# Side Chains at a Minibinder's Interface with TonB

A tryptophan sat in the binding site, offering a broad aromatic surface among aliphatic side chains and arginines. It belonged to our target, the energy transducer TonB from Micrococcaceae. All structures and outcomes here were computed, not measured, with each effect judged by comparing predicted interfaces.

The target: MTALATRPRTASARRTADTLLHGPAHSPAVLPRGEEIARRARTEQGREELRRVRSLAAVIAVACVEVETGRRALRDLSAWLSPEVLDKLTRRMELLGAVAPAGPGRRPAPAVPPRAPASAPRPVGARVCEVAPGRVEASATVLWEGRARAFALRLERRLSRWKVTSVEIG

The starting minibinder, 86 residues long: MSEEEVKEALKEFIEKLREAKEKKDYEKMAPILEDLMIFIFYAEIPSELRFNLKREIAKILETPEKEEWGKRLEKLEKMLMDYINS

Structure prediction before any mutation:
Amino acid sequence: MTALATRPRTASARRTADTLLHGPAHSPAVLPRGEEIARRARTEQGREELRRVRSLAAVIAVACVEVETGRRALRDLSAWLSPEVLDKLTRRMELLGAVAPAGPGRRPAPAVPPRAPASAPRPVGARVCEVAPGRVEASATVLWEGRARAFALRLERRLSRWKVTSVEIG
Amino acid sequence: MSEEEVKEALKEFIEKLREAKEKKDYEKMAPILEDLMIFIFYAEIPSELRFNLKREIAKILETPEKEEWGKRLEKLEKMLMDYINS
């Protein structure tokens, strides 16, 4: 428990000793420098990963609107969707198609009105919350032709990638 | 983003992938590949190229044997370099 035992006479040595003695002296858990660097790297990697998941959530929400408006094929999203979500969205598109121009003199349900050179949907925002390791709940909002549409997504890390494992469209 | 800016970004992705491949850092390769897939999803590139790139990236990410990623990356890199040099 001896500070600098040899009683330094120089102001420089004394300042160094004061820094060591008064620095993190009140820190109850002083980690070794190597472990601190490793832990910071994991934290930084975790934040970066969540930013990617937020971006993916927005991409998926926009793409869903693009699929419903005929601008994109649903299969283009399959790489990001669990089988269950892909089946759900396929059924949704079949129901939309079953109402679309099949009936003479009938208009489909107006989920997708006719378009001249169409504006693209735009993401307005997305929020994510990691609820367990590798499991994220997300909300995303897409603006298209002045209307906002909300999406609730669950994303889970499977193998080496994130997949959407649940979707609710508002 | 201009065609030149797209090609420059693709070169940066290739460099990151080569570095991760050399180090056999598969934990780093996966997020780079996912970011690339998002980038090409919106990039102004030919539709057929976008489709083929997306398919190849997905094939890599869906391969459980990480040691096989290097061979699959070679095909992806060739496709990217062919576009960059066109």

On the binder's second helix, Met37 and Phe41 rested against that tryptophan, target Trp80. The third and fourth helices met target Arg161 and Ser160. This design was our first baseline, meaning the best design so far.

## 1. Ile38 to Ala, Phe41 to Gln

With these substitutions, the binder likely ranked below the baseline. Its Phe41 had nestled among target Val59, Ala63, Arg72, Leu77 and Trp80, while Ile38 had grazed the site. The variant could not be placed reliably, perhaps because it had shed hydrophobic surface.

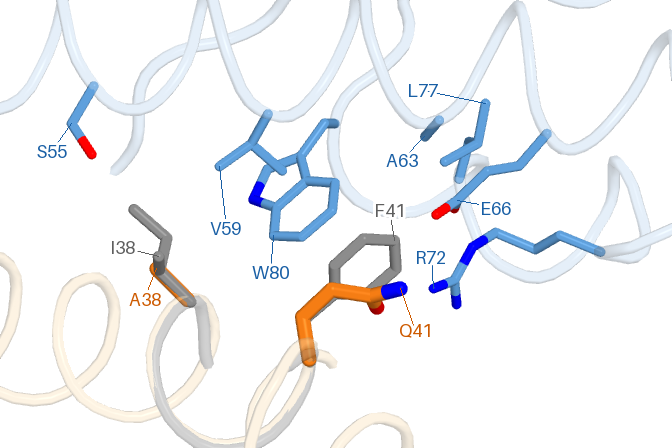
Phe41 to Gln and Ile38 to Ala, overlaid on the earlier pose near target Val59 and Trp80, with old side chains gray, new ones orange and target residues blue. Dashes in these pictures mark polar contacts in a single prediction; some don't hold up in repeat predictions, and the text doesn't count them.

## 2. Pro31 to Gly, Glu34 to Ala

Predicted affinity improved greatly with this pair. On helix 2, Gly31 replaced proline's packing against target Arg52 with a backbone hydrogen bond. Position 34 stayed marginal, and binder Lys66 lost its hydrogen bond to target Ser160. Neither substitution could take sole credit, and both entered the baseline.

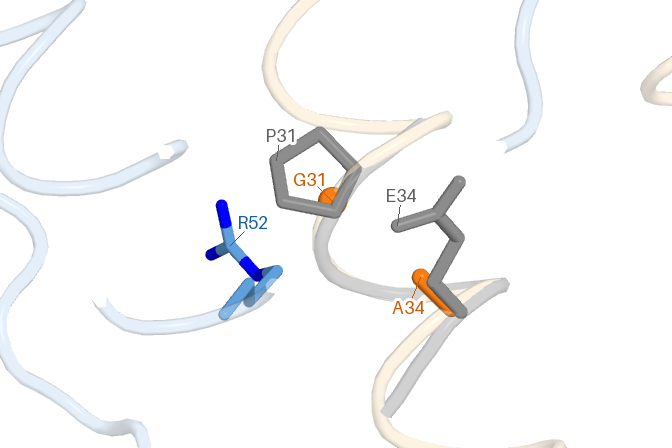
Pro31 to Gly and Glu34 to Ala near target Arg52, with the old binder overlaid on the new pose.

## 3. Lys28 to Leu, Phe41 to Met

The computed call on this pair: far worse. Binder Lys28 had made no lasting contact, whereas Phe41 had filled the pocket beside target Trp80. No dependable pose emerged. Flexible methionine may have been a poor stand-in for a flat ring.

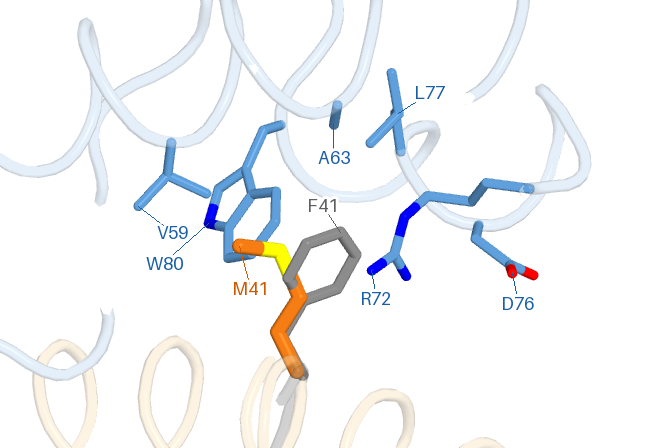
Phe41 to Met, overlaid on the earlier pose near target Val59, Leu77 and Trp80.

## 4. Glu62 to Asp

With Glu62 to Asp, the binder likely ranked far above the baseline. This helix 3 residue kept its salt bridge to target Arg161, while its packing moved from Arg161 to Leu159. The shorter acid plausibly held the same charge pair with less flexibility. Asp62 was carried forward.

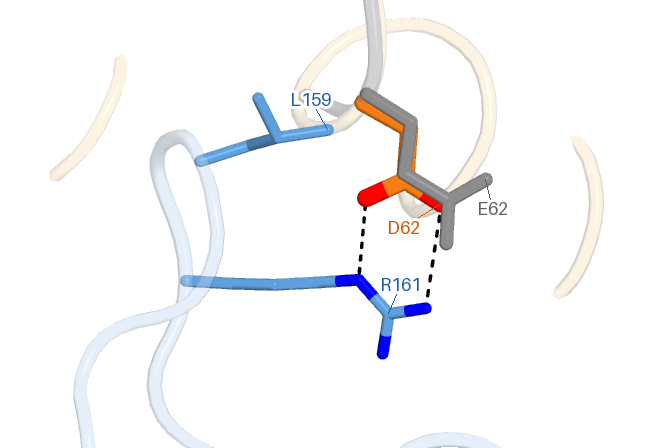
Glu62 to Asp beside target Leu159 and Arg161.

## 5. Gly31 to Pro

Predicted affinity fell when proline returned. The backbone hydrogen bond to target Arg52 reverted to packing, suggesting that glycine's adaptable backbone suited this spot better than proline's rigid ring.

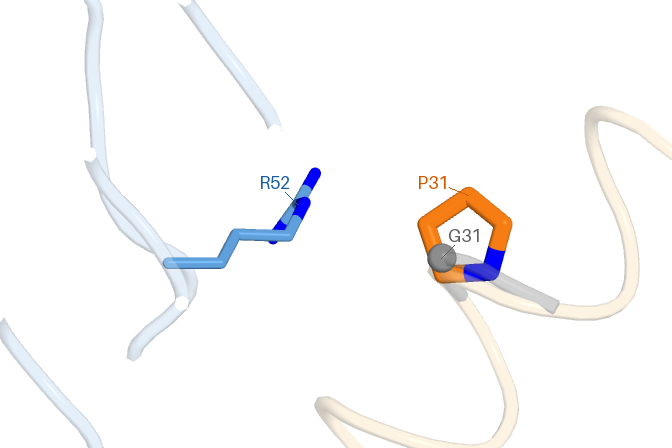
Gly31 to Pro beside target Arg52.

## 6. Gly31 to Ala, Lys54 to Met

The prediction here: far worse. Gly31 had hydrogen-bonded to target Arg52, and Lys54, on helix 3, to the backbone of target Arg75. Methionine's side chain could not donate that bond, but with two changes and no trustworthy pose, the cause stayed open.

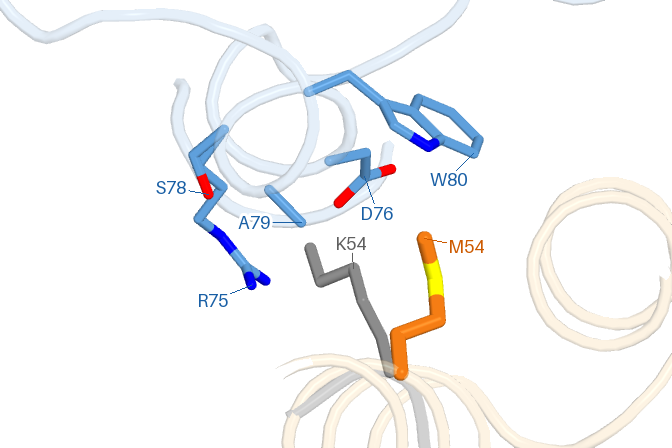
Lys54 to Met, overlaid on the earlier pose near target Arg75, Asp76 and Ala79.

## 7. Ala30 to Thr, Phe41 to Asn

With these two, the binder likely fell far below the baseline. Its Ala30 had only brushed target Ser160, so suspicion fell on the small, polar asparagine replacing Phe41 in a largely hydrophobic pocket. The variant's placement was uncertain.

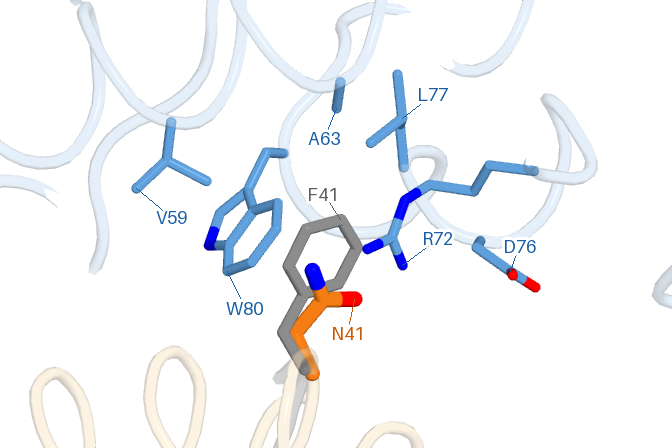
Phe41 to Asn, overlaid on the earlier pose near target Ala63, Leu77 and Trp80.

## 8. Phe41 to Tyr, Asp62 to Ser

Modelled affinity dropped sharply, and no convincing pose remained. Tyrosine's hydroxyl may have crowded the pocket that held Phe41, while serine removed the charge that had paired with target Arg161. Either could have been responsible.

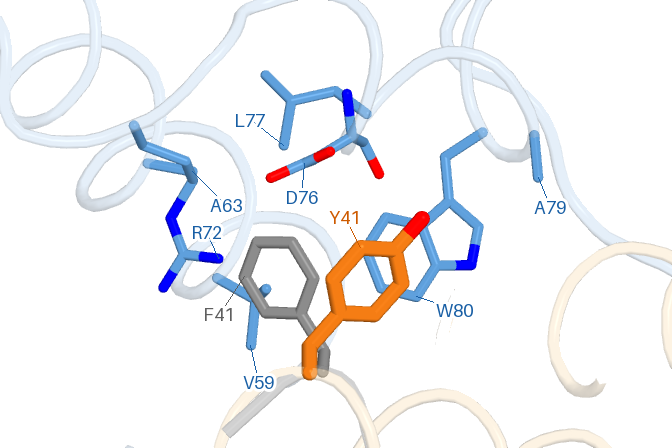
Phe41 to Tyr, overlaid on the earlier pose near target Val59, Arg72 and Trp80.

## 9. Gly31 to Pro, Tyr42 to Leu

The computed verdict: better. On helix 2, Tyr42 had leaned on target Val59, whereas Leu42 met Thr16 in a shifted pose. Helix 1 now engaged the target: binder Glu5 paired with Arg14, Phe13 packed against Leu21, and Lys16 hydrogen-bonded to that leucine's backbone. Binder Lys54 left target Ala79.

Pro31 again traded the hydrogen bond to target Arg52 for packing. Since proline alone had hurt in variant 5, the gain pointed to leucine. Both substitutions joined the baseline.

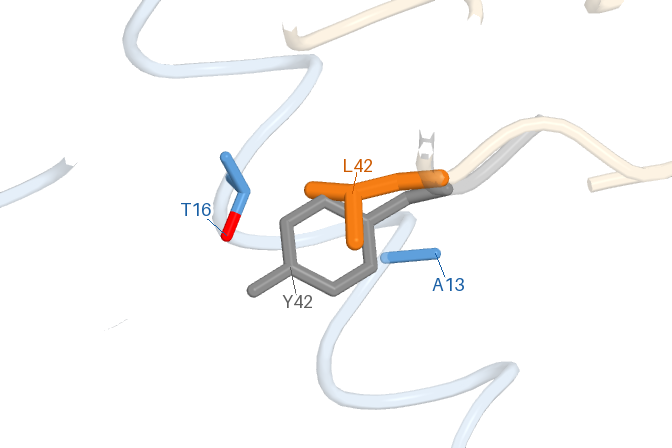
Tyr42 to Leu near target Ala13 and Thr16, with the old binder overlaid on the new pose.

## 10. Phe13 to Tyr, Phe41 to Ile

With this pair, the binder likely ranked far below the baseline. Tyr13 lost hold of target Leu21. Ile41 kept target Val59, Trp80 and a backbone hydrogen bond to Arg72, but no longer reached Ala63, Asp76 or Leu77. The pose shifted, and binder Glu5, Lys16 and Pro31 lost their contacts, which new ones elsewhere apparently could not offset.

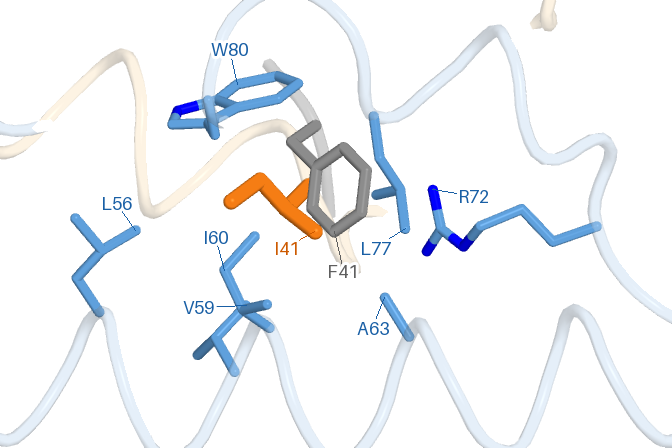
Phe41 to Ile among target Val59, Arg72 and Trp80.

## 11. Met37 to Gln, Leu61 to Lys

Expected affinity diminished greatly, leaving no reliable pose. Met37 had covered target Ala79 and Trp80, while Leu61 had lain against Ser160 and Arg161, sharing a backbone hydrogen bond with the serine. Both hydrophobic side chains became polar, and lysine may also have repelled Arg161.

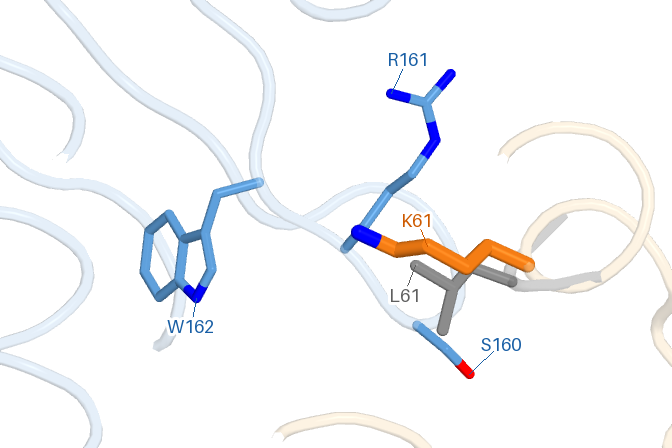
Leu61 to Lys, overlaid on the earlier pose near target Ser160, Arg161 and Trp162.

## 12. Ala30 to Gln, Phe41 to Gln

The predicted result: far worse. Binder Ala30 had been peripheral and Phe41 central. As in variant 1, placement became uncertain, consistent with an amide poorly replacing the ring beside target Trp80, though neither variant isolated that change.

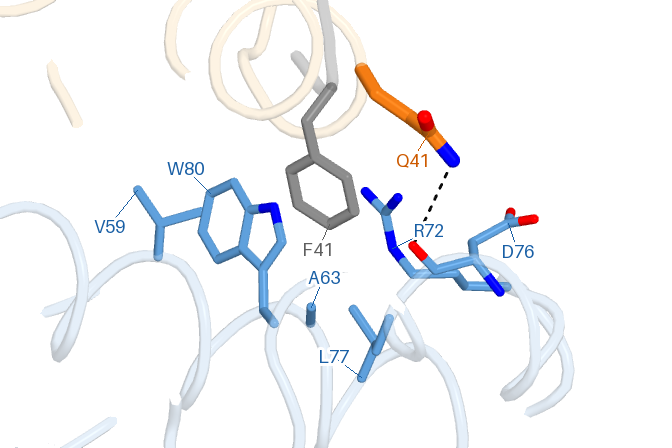
Phe41 to Gln near target Val59, Leu77 and Trp80.

## 13. Glu5 to Gln, Leu42 to Trp

With these substitutions, the binder likely trailed the baseline. Neutral Gln5 lost the salt bridge to target Arg14, and bulky Trp42 met target Val59 and Val62 instead of Thr16. The pose shifted, costing contacts with target Leu21 and Arg52. Either change might have loosened helix 1's grip.

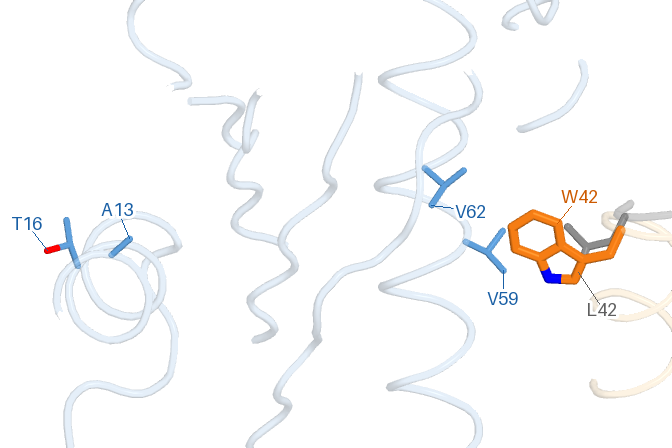
Leu42 to Trp near target Thr16, Val59 and Val62.

## 14. Met37 to Phe, Phe51 to Lys

Predicted affinity fell steeply, and the complex was left unresolved. A rigid ring may not have fitted where Met37 had touched target Ala79 and Trp80. On helix 3, lysine brought a like charge to where Phe51 had rested on target Arg75.

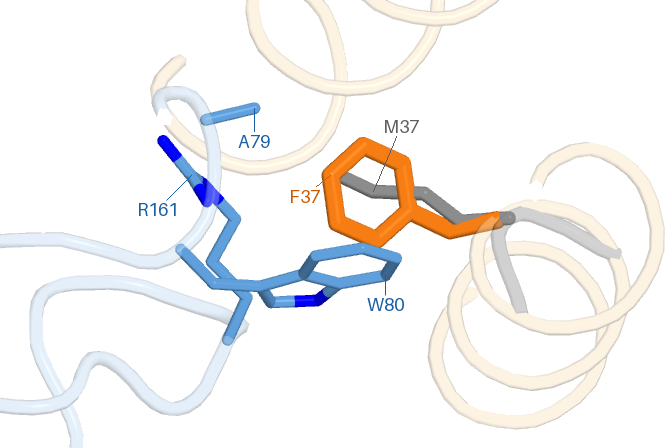
Met37 to Phe, overlaid on the earlier pose near target Ala79, Trp80 and Arg161.

## 15. Trp69 to Thr

The computed call on this lone substitution: far worse. Trp69, on helix 4, had packed against target Ser160, and with threonine no credible pose appeared. That modest contact hardly explained the loss, so the large ring may also have supported the binder's own fold.

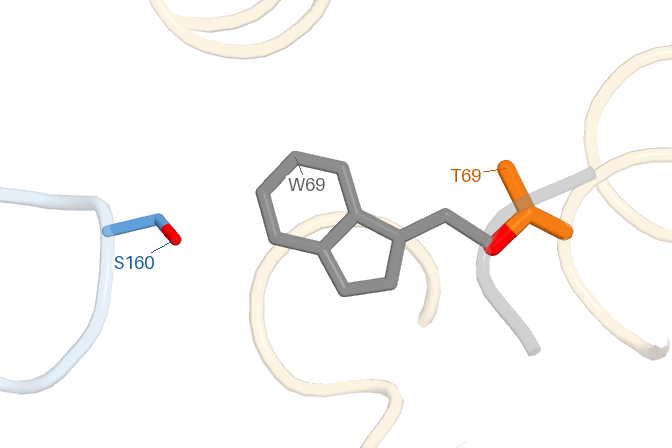
Trp69 to Thr beside target Ser160.

## 16. Ile38 to Trp, Glu44 to Gln

With this pair, the binder likely landed far below the baseline. Ile38 had fitted against target Leu20 and Trp80, while Glu44, in a loop, had no consistent target partner. Overcrowding by tryptophan seemed plausible, although there was no firm pose to confirm it.

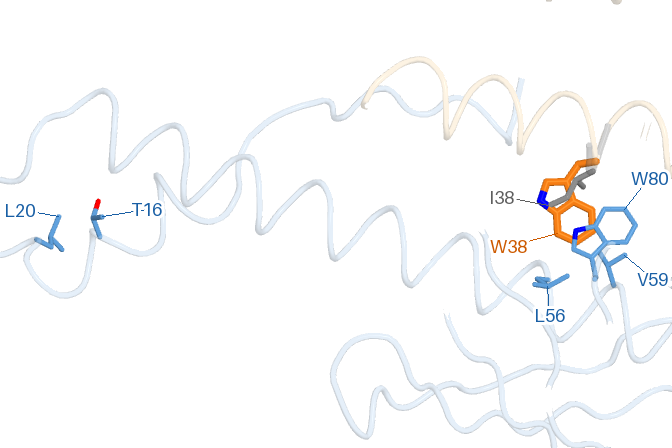
Ile38 to Trp near target Leu20, Leu56 and Trp80.

## 17. Phe41 to His, Phe51 to Tyr

Predicted affinity was roughly retained. His41 still touched target Val59, Arg72 and Trp80, and Tyr51 still rested on target Arg75, so keeping flat rings may have sufficed. Yet His41 reached less of the pocket, and binder Glu5, Phe13 and Lys16 lost their partners, so the contacts did not fully explain the tie. The baseline stood.

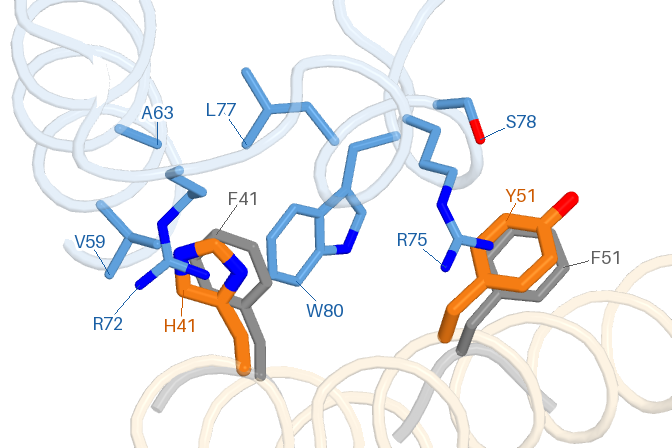
Phe41 to His and Phe51 to Tyr near target Val59, Arg72, Arg75 and Trp80.

## The overall best design and what the target wanted

Variant 9 finished best and was predicted to bind far better than the start. It carried Glu34 to Ala, Tyr42 to Leu and Glu62 to Asp, with position 31 back at proline.

Its sequence: MSEEEVKEALKEFIEKLREAKEKKDYEKMAPILADLMIFIFLAEIPSELRFNLKREIAKILDTPEKEEWGKRLEKLEKMLMDYINS

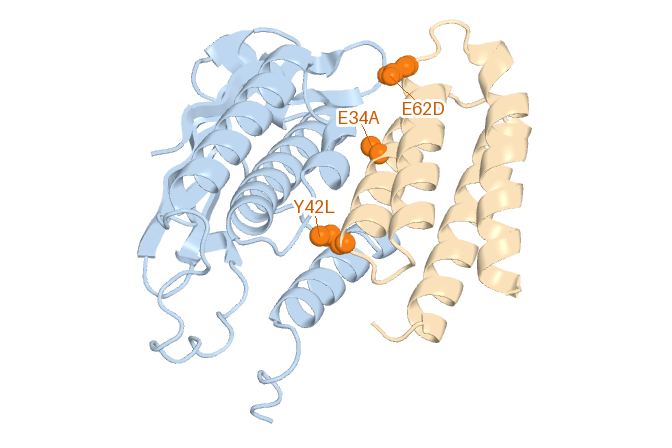
The final complex, with the target pale blue, the binder pale orange and side chains that differ from the start as orange spheres.

The predictions favored a hydrophobic face on helix 2, with Met37, Ile38 and a flat ring at 41 gathered around target Trp80. Phenylalanine served there, and histidine was tolerated alongside Tyr51. Variants with amides, methionine, isoleucine or tyrosine at 41 all lost ground, though always with a second substitution.

Around that center, the predictions favored leucine at binder position 42, which came with helix 1 contacts to target Arg14 and Leu21, a short acid at 62 facing target Arg161, and tryptophan at 69. Glycine beat proline at 31 when compared alone, but was never tried with Leu42. On the weaker evidence of paired substitutions, the things to avoid were large rings at 37, 38 and 42, lysine at 51 or 61 beside the target's arginines, and removing the charges at 5, 54 and 62.